# Designing a nanobody against a DUF2911 domain-containing protein

The target was a DUF2911 domain-containing protein from Bacteroidota.

Target sequence: MWGKRLLISAMFLSLLALVTTRAQEAAKPRPSPMAVTTVKYKDAYIKITYSQPLKRGREIFGSLVPYGQVWRLGANEATEITATKNISLNGFLLKAGTYSMFAIPQKDKWTIIINSELGLWGAYNYNYRLDVLRFDIPVQTTTGAIYEPFTLQFDQRNDVADLLILWDRIKLSIPVKFIN

Starting nanobody, numbered sequentially along the chain: DVQLVESGGGLVQPGGSLRLSCAASGRTLGLGVTGWFRQAPGKAREFVVAIFLSGYTADAVSLEGRFTISRDNAKNTVYLQINSLRPEDTAVYYCASDREGRYSSFDSAEGYAYWGQGTLVTVSS

Co-folded model of the target and the binder:
Amino acid sequence: MWGKRLLISAMFLSLLALVTTRAQEAAKPRPSPMAVTTVKYKDAYIKITYSQPLKRGREIFGSLVPYGQVWRLGANEATEITATKNISLNGFLLKAGTYSMFAIPQKDKWTIIINSELGLWGAYNYNYRLDVLRFDIPVQTTTGAIYEPFTLQFDQRNDVADLLILWDRIKLSIPVKFIN
Amino acid sequence: DVQLVESGGGLVQPGGSLRLSCAASGRTLGLGVTGWFRQAPGKAREFVVAIFLSGYTADAVSLEGRFTISRDNAKNTVYLQINSLRPEDTAVYYCASDREGRYSSFDSAEGYAYWGQGTLVTVSS
Repeated sequence: MWGKRLLISAMFLSLLALVTTRAQEAAKPRPSPMAVTTVKYKDAYIKITYSQPLKRGREIFGSLVPYGQVWRLGANEATEITATKNISLNGFLLKAGTYSMFAIPQKDKWTIIINSELGLWGAYNYNYRLDVLRFDIPVQTTTGAIYEPFTLQFDQRNDVADLLILWDRIKLSIPVKFIN
Repeated sequence: DVQLVESGGGLVQPGGSLRLSCAASGRTLGLGVTGWFRQAPGKAREFVVAIFLSGYTADAVSLEGRFTISRDNAKNTVYLQINSLRPEDTAVYYCASDREGRYSSFDSAEGYAYWGQGTLVTVSS
């Protein structure tokens, strides 16, 4: 009787150890969905292709996205911008073409980077020698709206199409203007 | 020891053209961003144009394409071609170079580590 109780207890302890060592694999974050945002004025067209990360209750800037480091402005593949005509981006000429976009977040400003290398994964192979524009945009707070997931969208008014960068309570606005 | 020396300034009539030069020593301009700034009397220094390592130029749309930057790597010299000059272009023009390997904004004076002495452009009425 004592031996059966010990064997049964050892089996339960072994099964419990197997269950605990077989702890459920933590739910992996869903892949960030691909998104495309576009804006058009007359025969000119701008397209941004990016992936939309979710914070899922976590702290974003300073944690999920470190300050002072180059960030792909999204998830997975680096964000890409295509302009079919020359445009004004933050008051500077961006020639028609396709570029990658990155940012360096800081608390009060982000440095926006336009780069000529395409097809990058994250910022892993970012090469600053291929930058074509870099400029600072001040950080603003949304007026009560909370954005989840990370969102890029245009706020268009005729030939002006400000590019909004939105996530949680953070807002940046990059002036964009179509050039004739 | 890094030195940037501007030249080519002078007195011109409206509608004229000038070519400014920025010769560098102690730093290879092709390994960084080189910018032109200008300062009119009684005004803040303002950004004009820059050229990146890639050769891409950051042109302010408001200047209507009148300012063209170029770089000659063999001479370690950057140029500013100014066309269709207007009286409001009267200013001291400065060449500036960034510090290698920094991710600085190109349109702000704080992004540049080295500055020339400036060259005066005067556009007479």

All structures and outcomes described here came from a computational model and, however plausible, have not been checked by experiment.

## 1. S54Y and Y103E

The first variant, combining S54Y in CDR2 with Y103E in CDR3, was predicted to weaken binding greatly. In the starting design, binder Ser54 hydrogen-bonded to the backbone of target Asp131, while binder Tyr103 lay against target Ile104, Tyr126 and Tyr128. The model could not place the variant reliably. Tyrosine may have been too large for position 54, and charged glutamate may have suited the nonpolar patch poorly. The starting design remained the current lead.

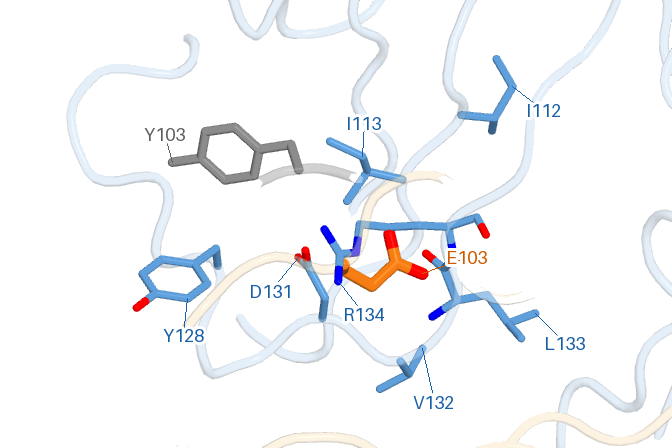
Y103E laid onto the earlier design's pose near target Tyr128 and Arg134, with the old side chain gray, the new one orange and target residues blue. The close-ups each come from a single predicted structure, whose polar contacts are dashed; a bond that most other predictions lack is treated as absent in the text.

## 2. L31D and D107Q

Making L31D in CDR1 and D107Q in CDR3 was predicted to improve binding. Binder residue 31 only grazed target Arg129 before and after, although aspartate offered a complementary charge. Binder Gln107 kept the aspartate's contact with target Phe92 and also reached Phe135; a neutral amide may sit more comfortably beside these rings.

Elsewhere, binder Ser54 gained a main-chain hydrogen bond with target Arg129 and contact with Leu130, and binder Tyr103 gained a backbone hydrogen bond to Arg134. Binder Tyr56 lost its bond to the backbone of target Lys95. Both edits were carried forward in the current lead.

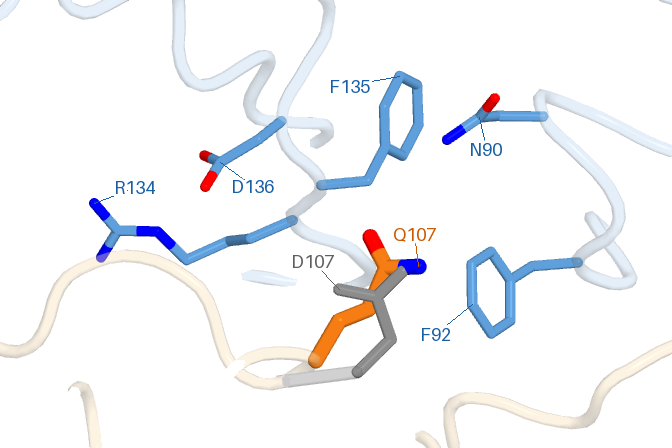
D107Q beside target Phe92 and Phe135.

## 3. S54F and S105F

With S54F and the CDR3 edit S105F, the nanobody was far less likely to bind, by the model. Binder Ser54 had fitted against the target loop from Arg129 to Asp131, and binder Ser105 had touched target Asp136. No dependable pose emerged. An aromatic residue at 54 had again accompanied such a result, suggesting limited room, though the ring at 105 could also have interfered.

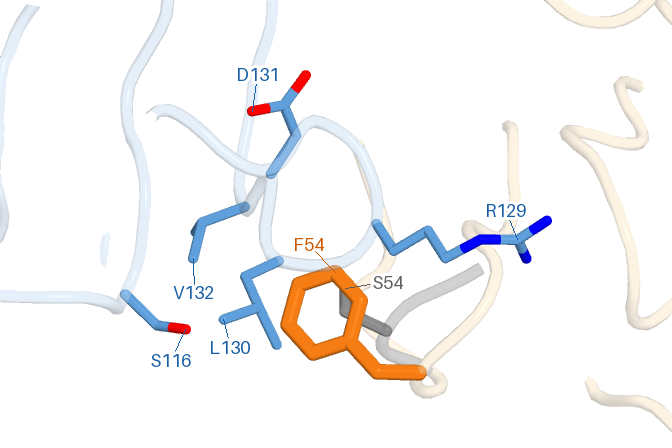
S54F laid onto the earlier design's pose near target Arg129, Leu130 and Asp131.

## 4. L53M and D59S

The CDR2 edits L53M and D59S were predicted to impair binding. Binder Met53 touched target Tyr128 and Arg129 just as leucine had, and binder Ser59 preserved the main-chain hydrogen bond with target Leu93. These unchanged contacts did not explain the decline, and neither edit was kept.

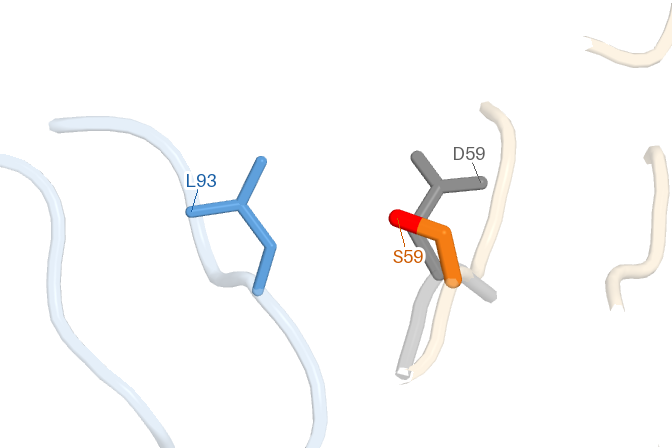
D59S beside target Leu93.

## 5. D59H and F106Y

Pairing D59H with F106Y in CDR3 was predicted to weaken binding sharply. Binder His59 retained the backbone link to target Leu93. Binder Phe106 had rested against target Phe92, Leu133 and Arg134, whereas tyrosine met only Arg134. Its hydroxyl may have been hard to accommodate among the hydrophobic side chains. Binder Ser54 also lost its hold on target Arg129 and Leu130. The current lead stood.

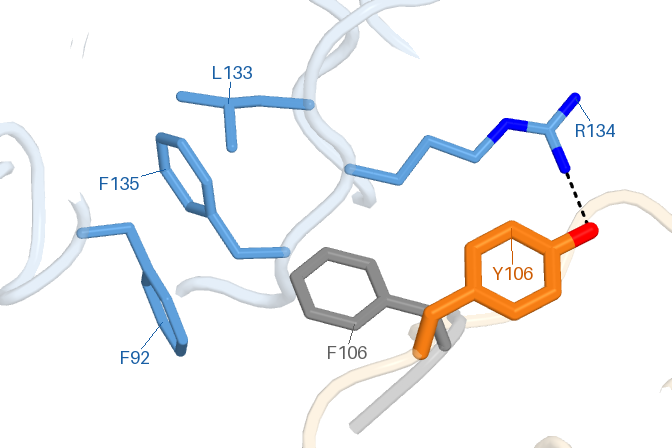
F106Y among target Phe92, Leu133, Arg134 and Phe135.

## 6. D59M and Y103W

The variant carrying D59M and Y103W was much less likely to bind, by the model. Binder Met59 still bonded to target Leu93 through the backbone. In the current lead, binder Tyr103 touched target Tyr128 and Arg134 and made a backbone hydrogen bond to the latter. Tryptophan gave up Arg134 and spread across Val70, Ile104, Tyr126 and Tyr128.

Binder Phe106 gained a main-chain bond with target Arg134, but contacts were lost between binder Ser54 and target Leu130, and between binder Val61 and target Gly91. The larger ring may have shifted the fit, although the loss of Asp59 could also have been responsible.

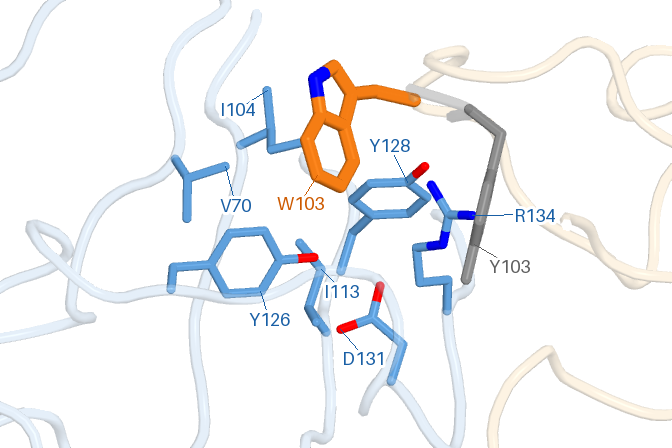
Y103W near target Val70, Ile104, Tyr126 and Tyr128.

## 7. L53Y and D59G

Introducing L53Y with D59G was predicted to impair binding. Binder Tyr53 kept leucine's contact with target Arg129 but lost Tyr128, and the neighboring Ser54 let go of the target loop from Arg129 to Asp131. Binder Tyr56 newly touched target Lys95.

Binder Gly59 maintained the backbone bond to target Leu93. That bond had survived every replacement of Asp59, yet each variant fared worse. The aspartate might help shape CDR2, but it was never changed alone.

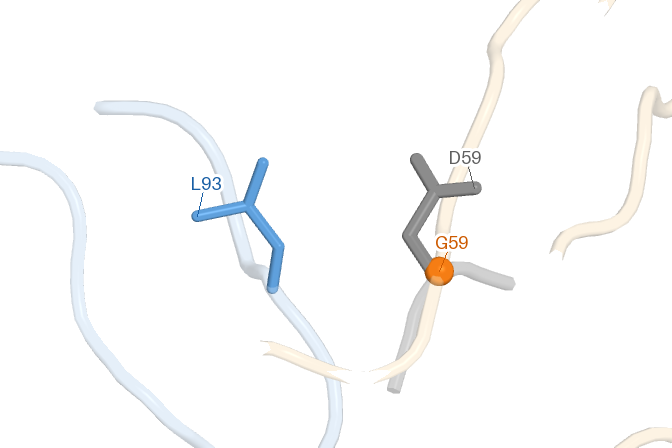
D59G beside target Leu93.

## 8. Y56T and Y103R

A large predicted loss of binding followed Y56T in CDR2 together with Y103R. Binder Tyr56 had covered target Ser116 and Val132, and binder Tyr103 had engaged target Tyr128 and Arg134. The model found no convincing arrangement for the variant. Threonine probably offered less packing surface, while arginine would have brought a positive charge close to target Arg134. The current lead was retained.

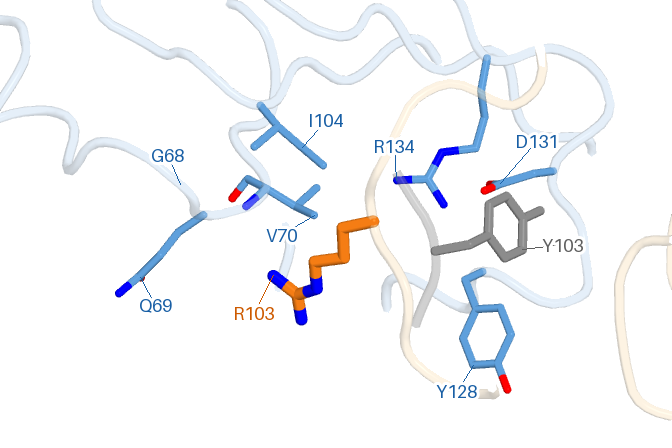
Y103R near target Ile104, Tyr128 and Arg134.

## 9. F52W and Y103Q

Combining F52W in CDR2 with Y103Q was predicted to impair binding severely. Binder Phe52 had contacted target Val132 and Leu133, and tryptophan extended this to Asp131 and Arg134. Binder Gln103, however, merely brushed target Arg134, losing the tyrosine's backbone bond and its contact with Tyr128. Binder Ser54 also disengaged from its target loop. The wider reach at 52 seemed not to offset these losses, and may have contributed to them.

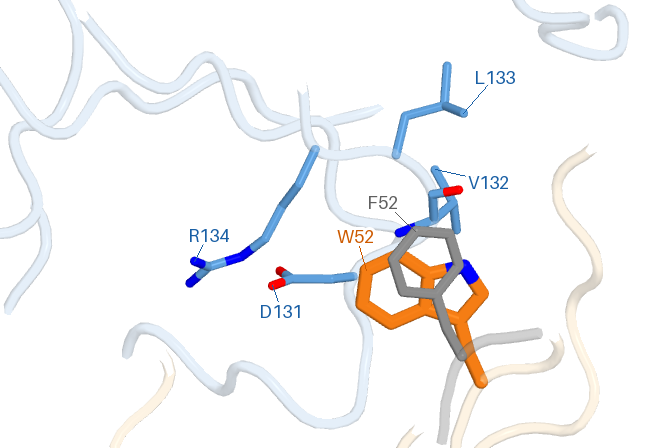
F52W along target Asp131, Val132, Leu133 and Arg134.

## 10. S104G and G111S

The CDR3 edits S104G and G111S made the nanobody more likely to bind, by the model. Binder Gly104 kept the serine's backbone hydrogen bond to target Arg134, which needed no side chain. Binder residue 111 had no persistent target contact in either form, and binder Gln107 lost touch with target Phe135. The contacts did not account for the gain; a change in the loop's preferred shape was one possibility. This variant became the current lead.

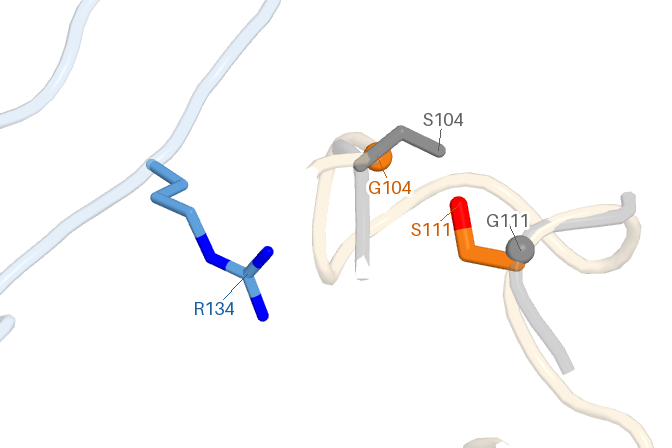
S104G and G111S, with target Arg134.

## 11. L53P and F106Y

Binding was predicted to weaken with L53P and F106Y. Binder Pro53 touched target Arg129 as leucine had, and binder Gln107 regained target Phe135. Binder Tyr106 again kept only Arg134, abandoning target Phe92 and Leu133. Seeing the same loss with a different partner edit supported the inference that this site preferred a ring without a hydroxyl. Both edits were dropped.

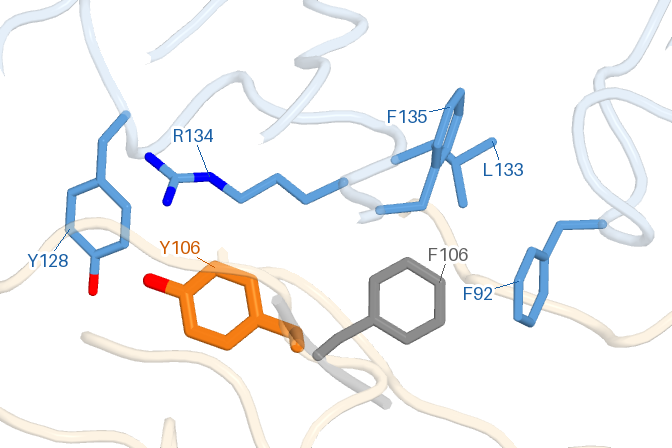
F106Y near target Phe92, Leu133 and Arg134.

## 12. F52W and Y56E

The variant with F52W and Y56E was far less likely to bind, by the model. In the current lead, binder Phe52 lay along the target from Asp131 to Arg134, and binder Tyr56 rested on target Ser116 and Val132. The variant could not be positioned with confidence. Tryptophan may have crowded the target strand, while glutamate replaced an aromatic surface with a negative charge, possibly unwelcome near target Asp131.

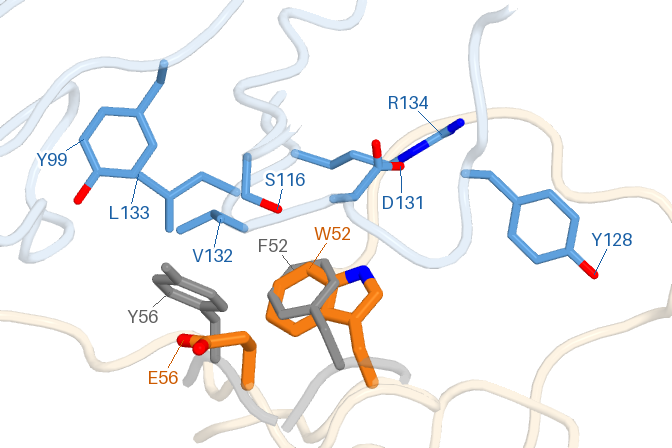
F52W and Y56E near target Ser116, Asp131 and Val132.

## 13. S54A and Y103L

Together, S54A and Y103L were predicted to strengthen binding. Binder Ala54 lost the serine's hydrogen bonds to target Arg129 and Asp131 and only skimmed Arg129 and Leu130. Binder Leu103 occupied the patch that tyrosine covered in the current lead: target Ile104, Tyr126 and Tyr128. Binder Val61 lost some contact with target Gly91.

The serine's bonds thus appeared dispensable, and small size may have mattered more at 54. Leucine plausibly suited 103 by being nonpolar, unlike glutamate, arginine and glutamine, and more compact than tryptophan. Both edits entered the current lead, their separate contributions unknown.

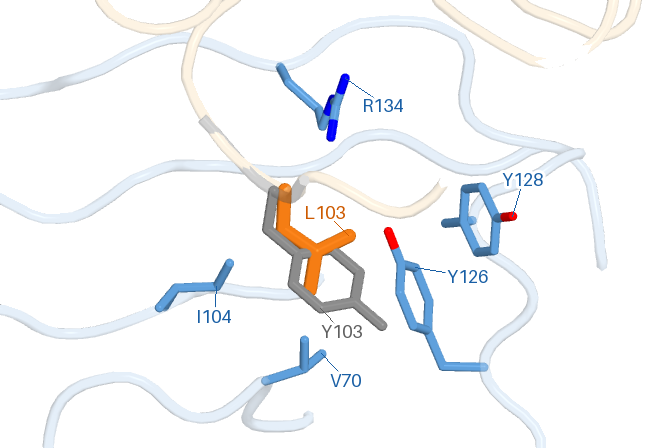
Y103L against target Ile104, Tyr126 and Tyr128.

## 14. R102S and S105A

The CDR3 pair R102S and S105A was predicted to improve binding. Binder Ser102 preserved the arginine's backbone hydrogen bond to target Arg134, and binder Ala105 touched target Phe135 and Asp136 as serine had. New backbone hydrogen bonds ran from binder Gly101 to target Tyr128 and from binder Leu103 to target Arg134. Removing a long, positive side chain near Arg134 may have let the loop settle, though neither edit was tested alone. Both joined the current lead.

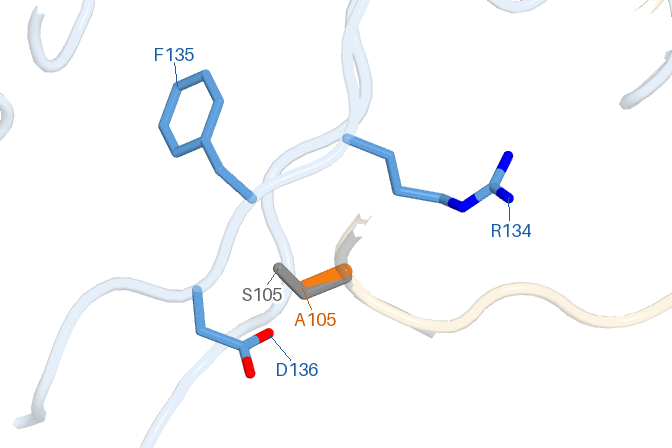
S105A beside target Arg134, Phe135 and Asp136.

## 15. F52L and G101L

Making F52L along with G101L in CDR3 was predicted to weaken binding greatly. Binder Phe52 had spanned target Asp131 to Arg134, and binder Gly101 had bonded through its backbone to target Tyr128. No reliable complex was obtained. Leucine may have covered the strand less well at 52, or obstructed the close approach that glycine allowed at 101. The current lead was unchanged.

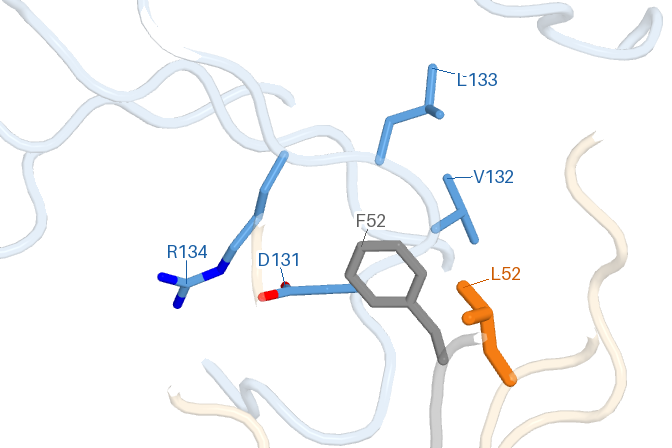
F52L along target Asp131, Val132, Leu133 and Arg134.

## The final design

The best design was variant 14, carrying L31D, S54A, R102S, Y103L, S104G, S105A, D107Q and G111S. It was far more likely to bind than the starting nanobody, by the model, and its interface was predicted with confidence.

Final sequence: DVQLVESGGGLVQPGGSLRLSCAASGRTLGDGVTGWFRQAPGKAREFVVAIFLAGYTADAVSLEGRFTISRDNAKNTVYLQINSLRPEDTAVYYCASDREGSLGAFQSAESYAYWGQGTLVTVSS

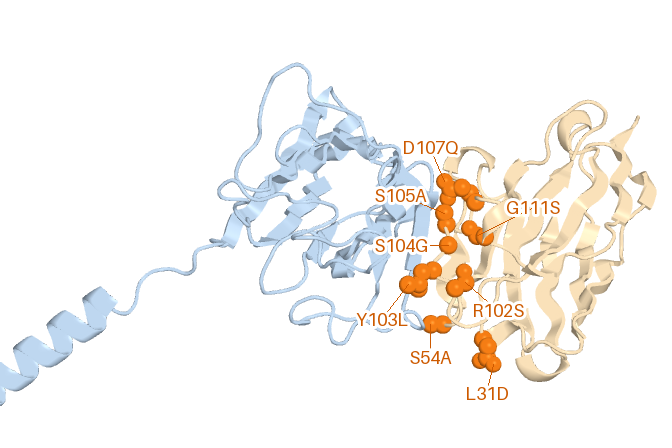
The final complex, with the target pale blue, the binder pale orange and side chains that differ from the start as orange spheres.

## What this target wants from a binder

The predictions favored close CDR3 backbone contact with target Arg134, through binder residues 102, 103, 104 and 106, with small residues at 101, 102, 104 and 105. They favored leucine at binder position 103 for the patch of target Ile104, Tyr126 and Tyr128. Target Phe92 was surrounded by binder Phe106 and Gln107 and the framework residues Phe47, Ala60 and Val61.

In CDR2, they favored Phe52 and Tyr56 over target Val132, Leu53 beside target Tyr128 and Arg129, a small residue at 54, and aspartate at 59, whose backbone paired with target Leu93. Acidic binder residues Asp31 and Glu100 formed modelled salt bridges with target Arg129.

Because edits came in pairs, the cautions remained inferences. The predictions argued against aromatic residues at binder position 54, glutamate, arginine, glutamine or tryptophan at 103, tyrosine at 106, and the replacements tried for Phe52, Leu53, Tyr56, Asp59 and Gly101.